Q: The target is L-threonylcarbamoyladenylate synthase from unclassified Candidatus Gracilibacteria.

Target sequence: MLYILPTDTCFGLACPISEPKSYEKIYQIKKRDKSKPLSILVPNFAWLEKNTDLTNDQINFLKNYEKPFTVLANCSYLKIWLNFVNEENNEEFFNRDIYEKFAFRVANNETQKKILKEVGPVFLTSANQSKESEIYSFDELKSKFGNLINEGKITFLGPKKDLTKTKPSEIFEFIDESLERNFLRK

Starting minibinder sequence: SERLQGKRIKDMTPEEKEELIKDQEQELGIVFKQRGLKLDDPEDQEEIQRIKERFRKAARKYVEEN

Folding the sequences together gives this model.
Amino acid sequence: MLYILPTDTCFGLACPISEPKSYEKIYQIKKRDKSKPLSILVPNFAWLEKNTDLTNDQINFLKNYEKPFTVLANCSYLKIWLNFVNEENNEEFFNRDIYEKFAFRVANNETQKKILKEVGPVFLTSANQSKESEIYSFDELKSKFGNLINEGKITFLGPKKDLTKTKPSEIFEFIDESLERNFLRK
Amino acid sequence: SERLQGKRIKDMTPEEKEELIKDQEQELGIVFKQRGLKLDDPEDQEEIQRIKERFRKAARKYVEEN
């Protein structure tokens, strides 16, 4: 199942990490280059603490960070999981050469927390077509995805209202075990 | 469990690698749910065990290569 859901930036398009066919549909719908990885939305910071190489100090930094963020981290869980998904389907959905680290966002609204409780972590990207602007207006979302939603090919989650326009999330990784960061996007 | 937090696969002992695989196998419940397999249904047990075995095989191969 594909979901459209609110984020702390624009409307997002998501699917469970366990659904390789849904993952392919995201790239088809967005016309996205398959060499560009998707981010992963995880349920909470405890998930990052258990499954990534982020230190406790780095997790505490993120808990108190007031801007939308995407953090890059090593995640042995996801490397093993996606290798298993590839083996189960006899197809390379996930190439480790393009996912040396994973890009994580953490659920921070009730809509996100509710769906992740049901389906686990999800691949997440912005809902707009590649090379188009991010979508913050519910009317624009309906204009572009209304048919897919009405046909049951995408499930819209959350309130039917506009999001506050903001910059895209910051993208960074921590330097070693410190709180210093390398930014891919400020 | 806390011993594995923050470790990269390449830095794990063979025992830690097996512990990681065992811990992650417990997360296969989402796969079983999505395939309509029930842990307490005797009719589903053969397929559940087959999925677990394929998971272990794929995970061990991956961990050895990294």

A: All the structures here are modeled, and every effect on binding is a prediction drawn from them, not a measurement.

Q: The first round changes the binder's Arg35 to Gly and Phe55 to Tyr. What happens?

A: Predicted binding is weaker, so the starting design remains the incumbent. In helix 1, Arg35 forms a salt bridge with target Glu88, whereas glycine makes no lasting contact. In helix 2, Tyr55 lies against target Ile80 and Phe84, as phenylalanine does. The cost could come from the missing charge pair, a more flexible helix or a hydroxyl on a hydrophobic surface; the paired changes leave this open.

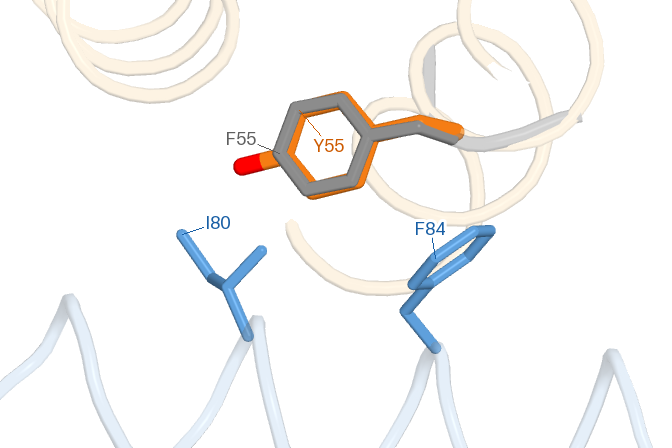
Phe55 to Tyr beside target Ile80 and Phe84, with the old side chain gray, the new one orange and target residues blue. The close-ups each come from a single predicted structure, whose polar contacts are dashed; only those that persist from model to model count as bonds in the text.

Q: What about Leu28 to Asn, in helix 1?

A: The calculation disfavors it. Leu28 only grazes target Trp81 and Phe84, and asparagine similarly brushes target Tyr77 and Trp81. Contacts appear elsewhere with target Val119 and Gly120, but binder Gln24 loses its hydrogen bond to the target's Tyr77 backbone, and binder Val63 leaves target Ile80. A polar amide probably suits these aromatic surroundings less well than leucine.

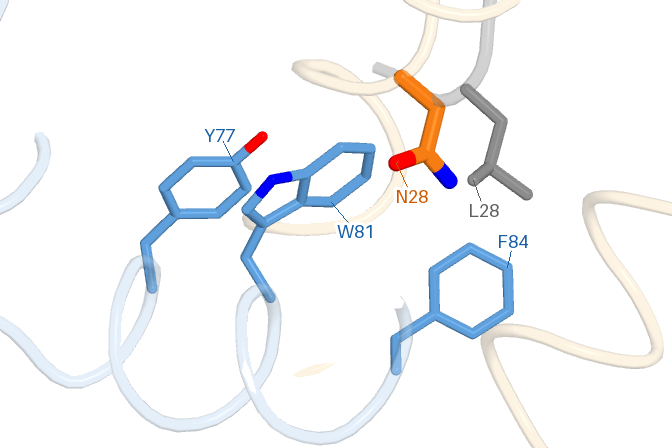
Leu28 to Asn, with target Tyr77, Trp81 and Phe84.

Q: How does the binder fare with Gly6 to Tyr and Arg54 to Trp?

A: It is expected to be a far weaker binder. In the incumbent, loop residue Gly6 lightly touches target Thr52 and Asp53, while Arg54 in helix 2 rests against target Glu88 and pairs with its charge. The variant cannot be placed reliably, so its contacts are unknown. Added bulk and the loss of that positive charge are both plausible causes.

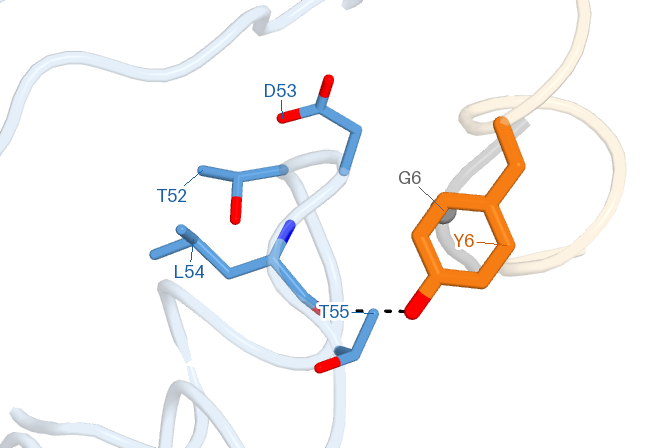
Gly6 to Tyr, with target Thr52, Asp53, Leu54 and Thr55.

Q: And Gln5 to Glu, in the same binder loop?

A: That gives a poorer predicted binder. Gln5 just reaches target Lys50, but glutamate holds no stable contact despite its complementary charge. Binder Gln24 also loses its hydrogen bond to target Tyr77 and its packing against target Ile80, so the effect may be indirect.

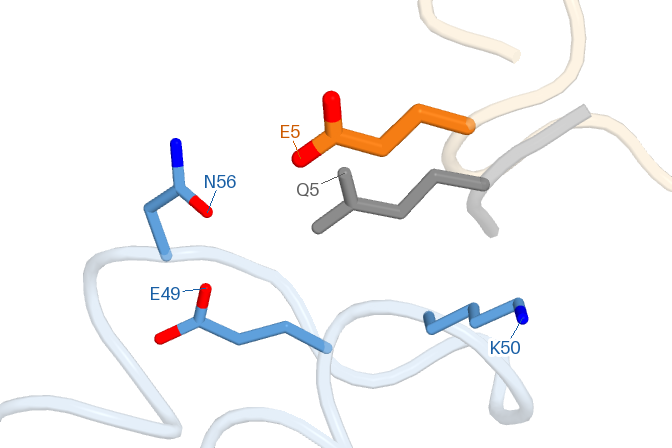
Gln5 to Glu, with target Glu49, Lys50 and Asn56.

Q: What comes of Gln34 to Thr together with Asn66 to Asp?

A: Predicted binding is weaker. Gln34 in helix 1 hydrogen bonds to target Ser18, while Asn66 at the binder's end has no regular partner. The variant's position on the target is uncertain. Threonine may be too short to keep that bond, but neither change is tested alone.

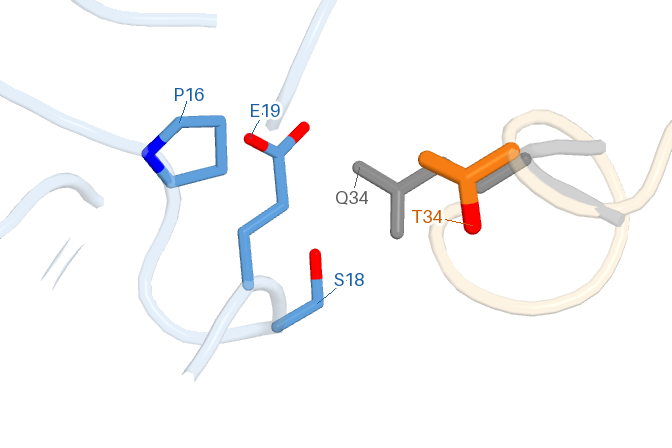
Gln34 to Thr, with target Pro16, Ser18 and Glu19.

Q: This round pairs Glu27 to Pro with Phe55 to Val. How does it compare?

A: The pair is disfavored by the calculation. Binder Glu27 forms a salt bridge with target Lys50 and leans on target Tyr77, and binder Phe55 covers target Ile80 and Phe84. No dependable arrangement emerges for the variant. Proline may distort helix 1, and valine offers much less packing surface than phenylalanine.

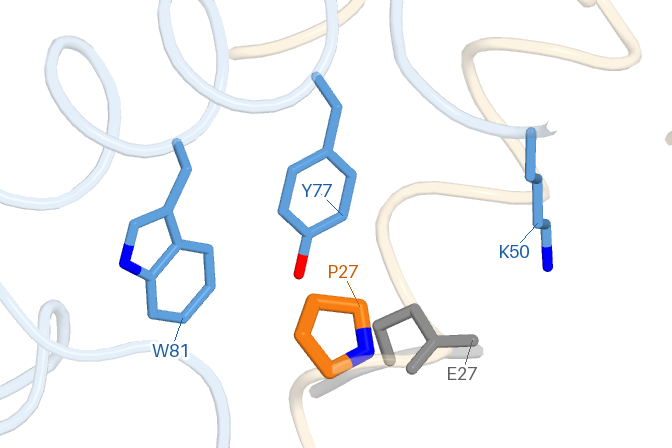
Glu27 to Pro, with target Lys50, Tyr77 and Trp81.

Q: What does Arg54 to Pro do by itself?

A: It makes a poorer predicted binder, and the starting design is still the incumbent. Proline cannot replace arginine's salt bridge to target Glu88, and it lacks the backbone amide hydrogen that helps hold a helix together. Either could matter, though the modeled complex is too uncertain to show new contacts.

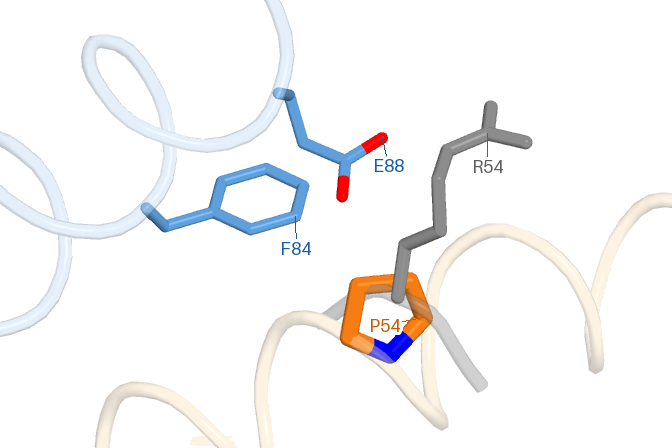
Arg54 to Pro, with target Phe84 and Glu88.

Q: How about Gln24 to Val, in helix 1?

A: This is expected to be a stronger binder, and it becomes the incumbent. Gln24 lies against target Tyr77 and Ile80 and hydrogen bonds to the Tyr77 backbone. Valine gives up the bond, keeps both packing partners and adds target Trp81, which suggests that this patch prefers a compact hydrophobic group.

Elsewhere, the binder's Gly6 backbone bonds to target Asn74, and binder Glu27 meets target Trp81 while losing its salt bridge to Lys50. Binder Arg54 stops packing against target Glu88.

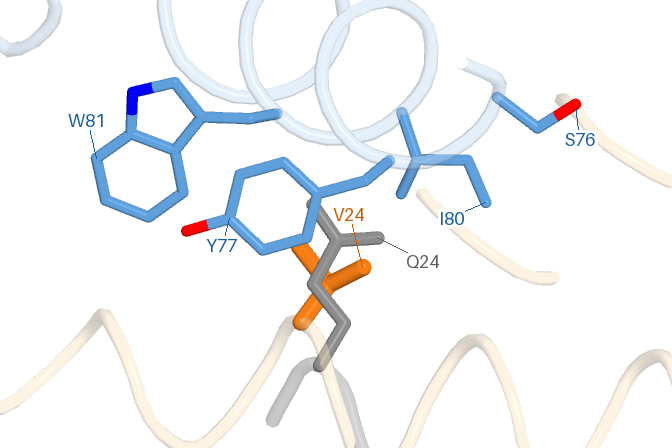
Gln24 to Val, with target Ser76, Tyr77, Ile80 and Trp81.

Q: With Val24 carried forward, what does Gly6 to Lys do?

A: Predicted binding is about the same, so the incumbent stays. In place of glycine's backbone bond to target Asn74, lysine rests on target Asp53 and bonds to the Leu54 backbone. Hydrogen bonds from binder Lys7 to target Ser76 and binder Asn66 to target Arg96 disappear. The gains and losses may simply cancel.

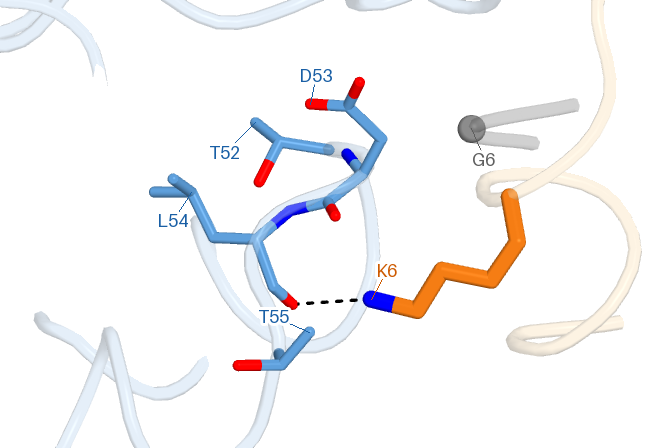
Gly6 to Lys, with the old binder overlaid on the new pose near target Thr52, Asp53, Leu54 and Thr55.

Q: And Gln5 to Lys combined with Gln34 to Ala?

A: The calculation has no clear preference, and neither change is kept. In the incumbent, Gln5 touches target Asn51 and Tyr77 and shares a backbone hydrogen bond with Ser76; lysine bonds instead to the backbones of target Glu49 and Leu54. Ala34 gives up glutamine's bonds to target Ser18 and Glu19. Binder Gly6 and Lys7 also lose their backbone bonds, and binder Glu27 leaves target Trp81. These contacts seem replaceable, although one change could be masking the other.

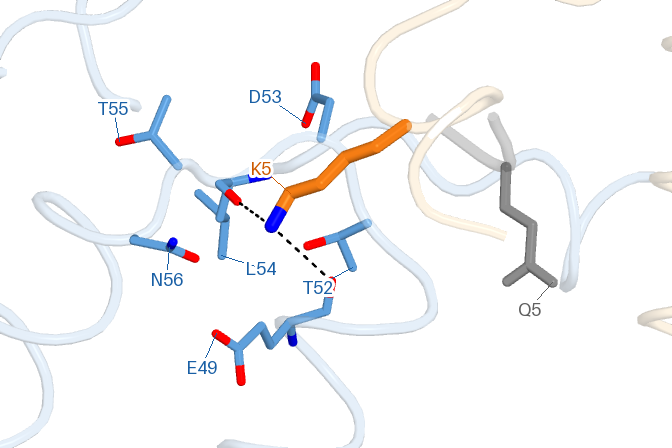
Gln5 to Lys, with the old binder overlaid on the new pose near target Glu49, Asp53 and Leu54.

Q: What happens with Ala58 to Tyr, in helix 2?

A: Predicted binding is far weaker. Alanine touches target Glu87, and tyrosine extends this to target Asn83 and Phe84. However, binder Val63 comes away from target Ile80, and binder Gly6 and Lys7 lose their bonds to target Asn74 and Ser76. The ring may be too large here, gaining local contact while disturbing the wider fit.

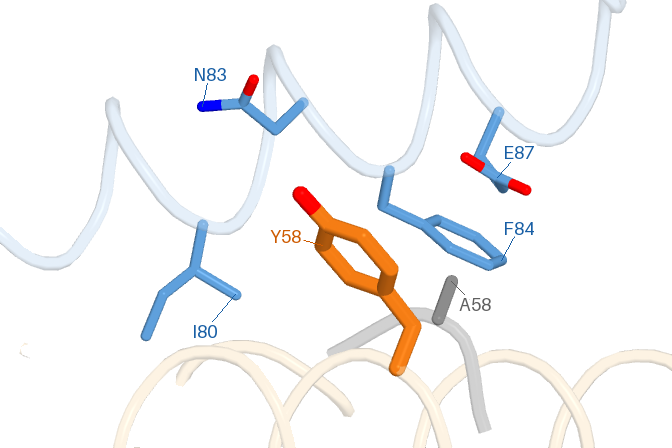
Ala58 to Tyr, with target Ile80, Asn83, Phe84 and Glu87.

Q: How does Phe55 to Arg turn out?

A: It is strongly disfavored by the calculation. Phenylalanine sits on target Ile80 and Phe84. Arginine leaves Ile80, lies along target Phe84 and Val85, bonds to the Phe84 backbone and forms a salt bridge with Glu87. Other contacts rearrange too: binder Ile21 and Val24 reach target Phe84, while binder Glu27, Arg35 and Val63 lose contacts with target Trp81, Glu88 and Ile80, respectively. A charge in the hydrophobic center probably forces a less favorable fit.

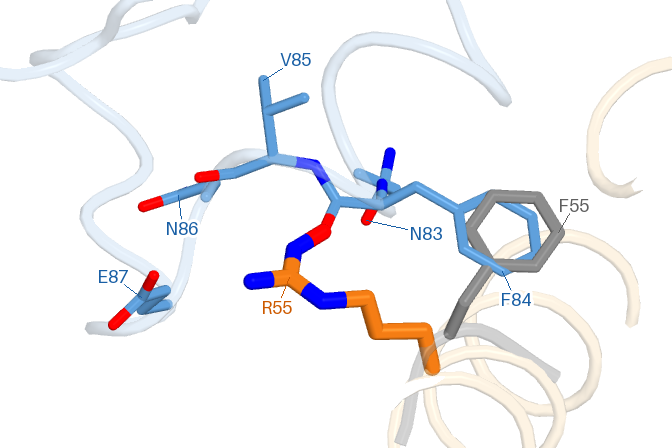
Phe55 to Arg, with the old binder overlaid on the new pose near target Phe84, Val85 and Glu87.

Q: What about Tyr62 to Ala, farther along helix 2?

A: The result is a poorer predicted binder. Tyrosine spans target Lys79, Ile80 and Asn83, whereas alanine reaches only Asn83. Hydrogen bonds from binder Gly6 to target Asn74 and binder Asn66 to target Arg96 also go. The large side chain appears to supply coverage that a methyl group cannot.

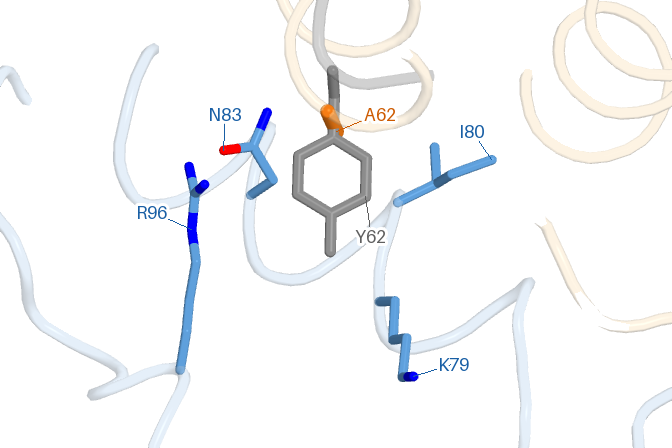
Tyr62 to Ala, with target Lys79, Ile80, Asn83 and Arg96.

Q: This round combines Glu27 to Leu with Ala58 to Val. What is the outcome?

A: Predicted binding is far stronger, and both changes enter the incumbent. Glu27 lies against target Tyr77 and Trp81 and hydrogen bonds to Tyr77; leucine keeps both partners without the bond or the charge. Val58 retains alanine's contact with target Glu87 and adds Phe84. Binder Leu20 also meets target Tyr77, and binder Asp23 forms a salt bridge with target Lys50, while binder Gly6, Lys7 and Asn66 lose hydrogen bonds.

Leucine plausibly suits the aromatic surface better, and valine may fill a space too small for tyrosine. Neither can be given the credit alone.

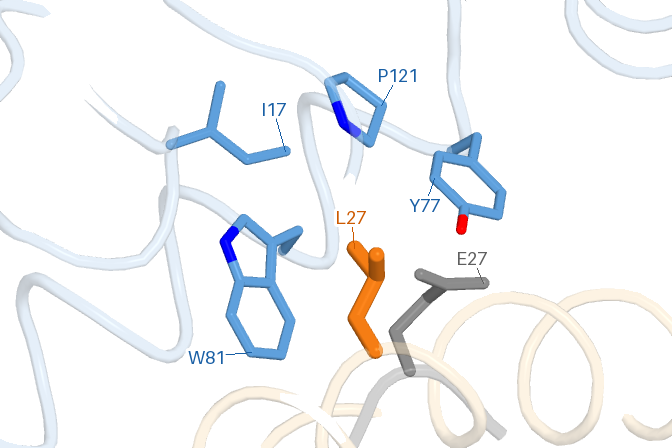
Glu27 to Leu, with target Ile17, Tyr77, Trp81 and Pro121.

Q: On that incumbent, what do Arg3 to Leu and Ile30 to Thr do?

A: They leave predicted binding essentially unchanged and are not kept. Neither arginine nor leucine at binder loop position 3 has a lasting contact. In helix 1, Ile30 touches target Val119, while threonine touches target Ser18, and binder Lys33 loses its salt bridge to target Glu118. This edge of the interface appears tolerant.

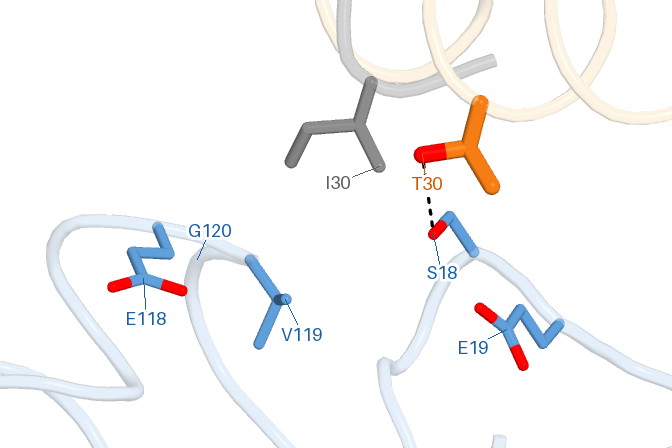
Ile30 to Thr, with target Ser18, Glu19, Glu118, Val119 and Gly120.

Q: Which design comes out best overall?

A: The one carrying Gln24 to Val, Glu27 to Leu and Ala58 to Val. It is expected to be a far stronger binder than the start, and its interface is modeled with confidence.

Its sequence: SERLQGKRIKDMTPEEKEELIKDVEQLLGIVFKQRGLKLDDPEDQEEIQRIKERFRKVARKYVEEN

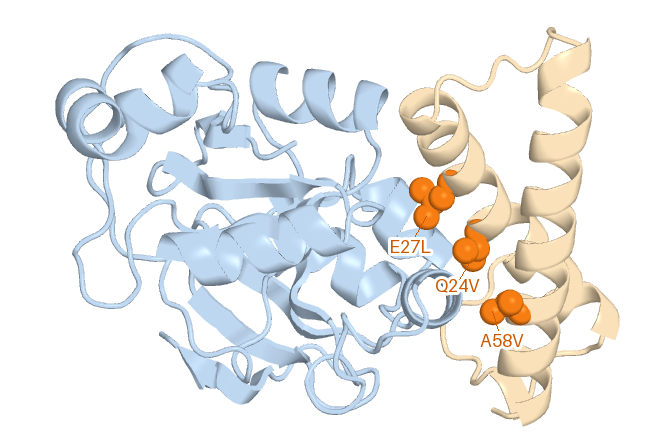
The whole final complex, with the target pale blue, the binder pale orange and the side chains of binder Val24, Leu27 and Val58 as orange spheres.

Q: What does this target want from a binder?

A: The predictions favor hydrophobic coverage of the target's helical face at Tyr77, Ile80, Trp81 and Phe84. Binder helix 1 supplies aliphatic side chains at Leu20, Val24, Leu27, Leu28 and Val31. Helix 2 supplies aromatic rings at Phe55 and Tyr62 and compact nonpolar groups at Val58 and Val63, though Val58 and Leu27 are supported only as a pair.

Around that center, binder Asp23 and Arg54 complement the charges of target Lys50 and Glu88, and both variants lacking Arg54 are disfavored. Trading contacts in the early loop or at binder positions 30 and 34 brings no predicted gain.

The predictions argue against a charge like arginine's at binder position 55, a polar amide at 28, glutamate at 5, a bulky ring at 58, trimming Tyr62, and proline within the helices. They favor side chains that match the surface in size and polarity, even at the cost of a hydrogen bond.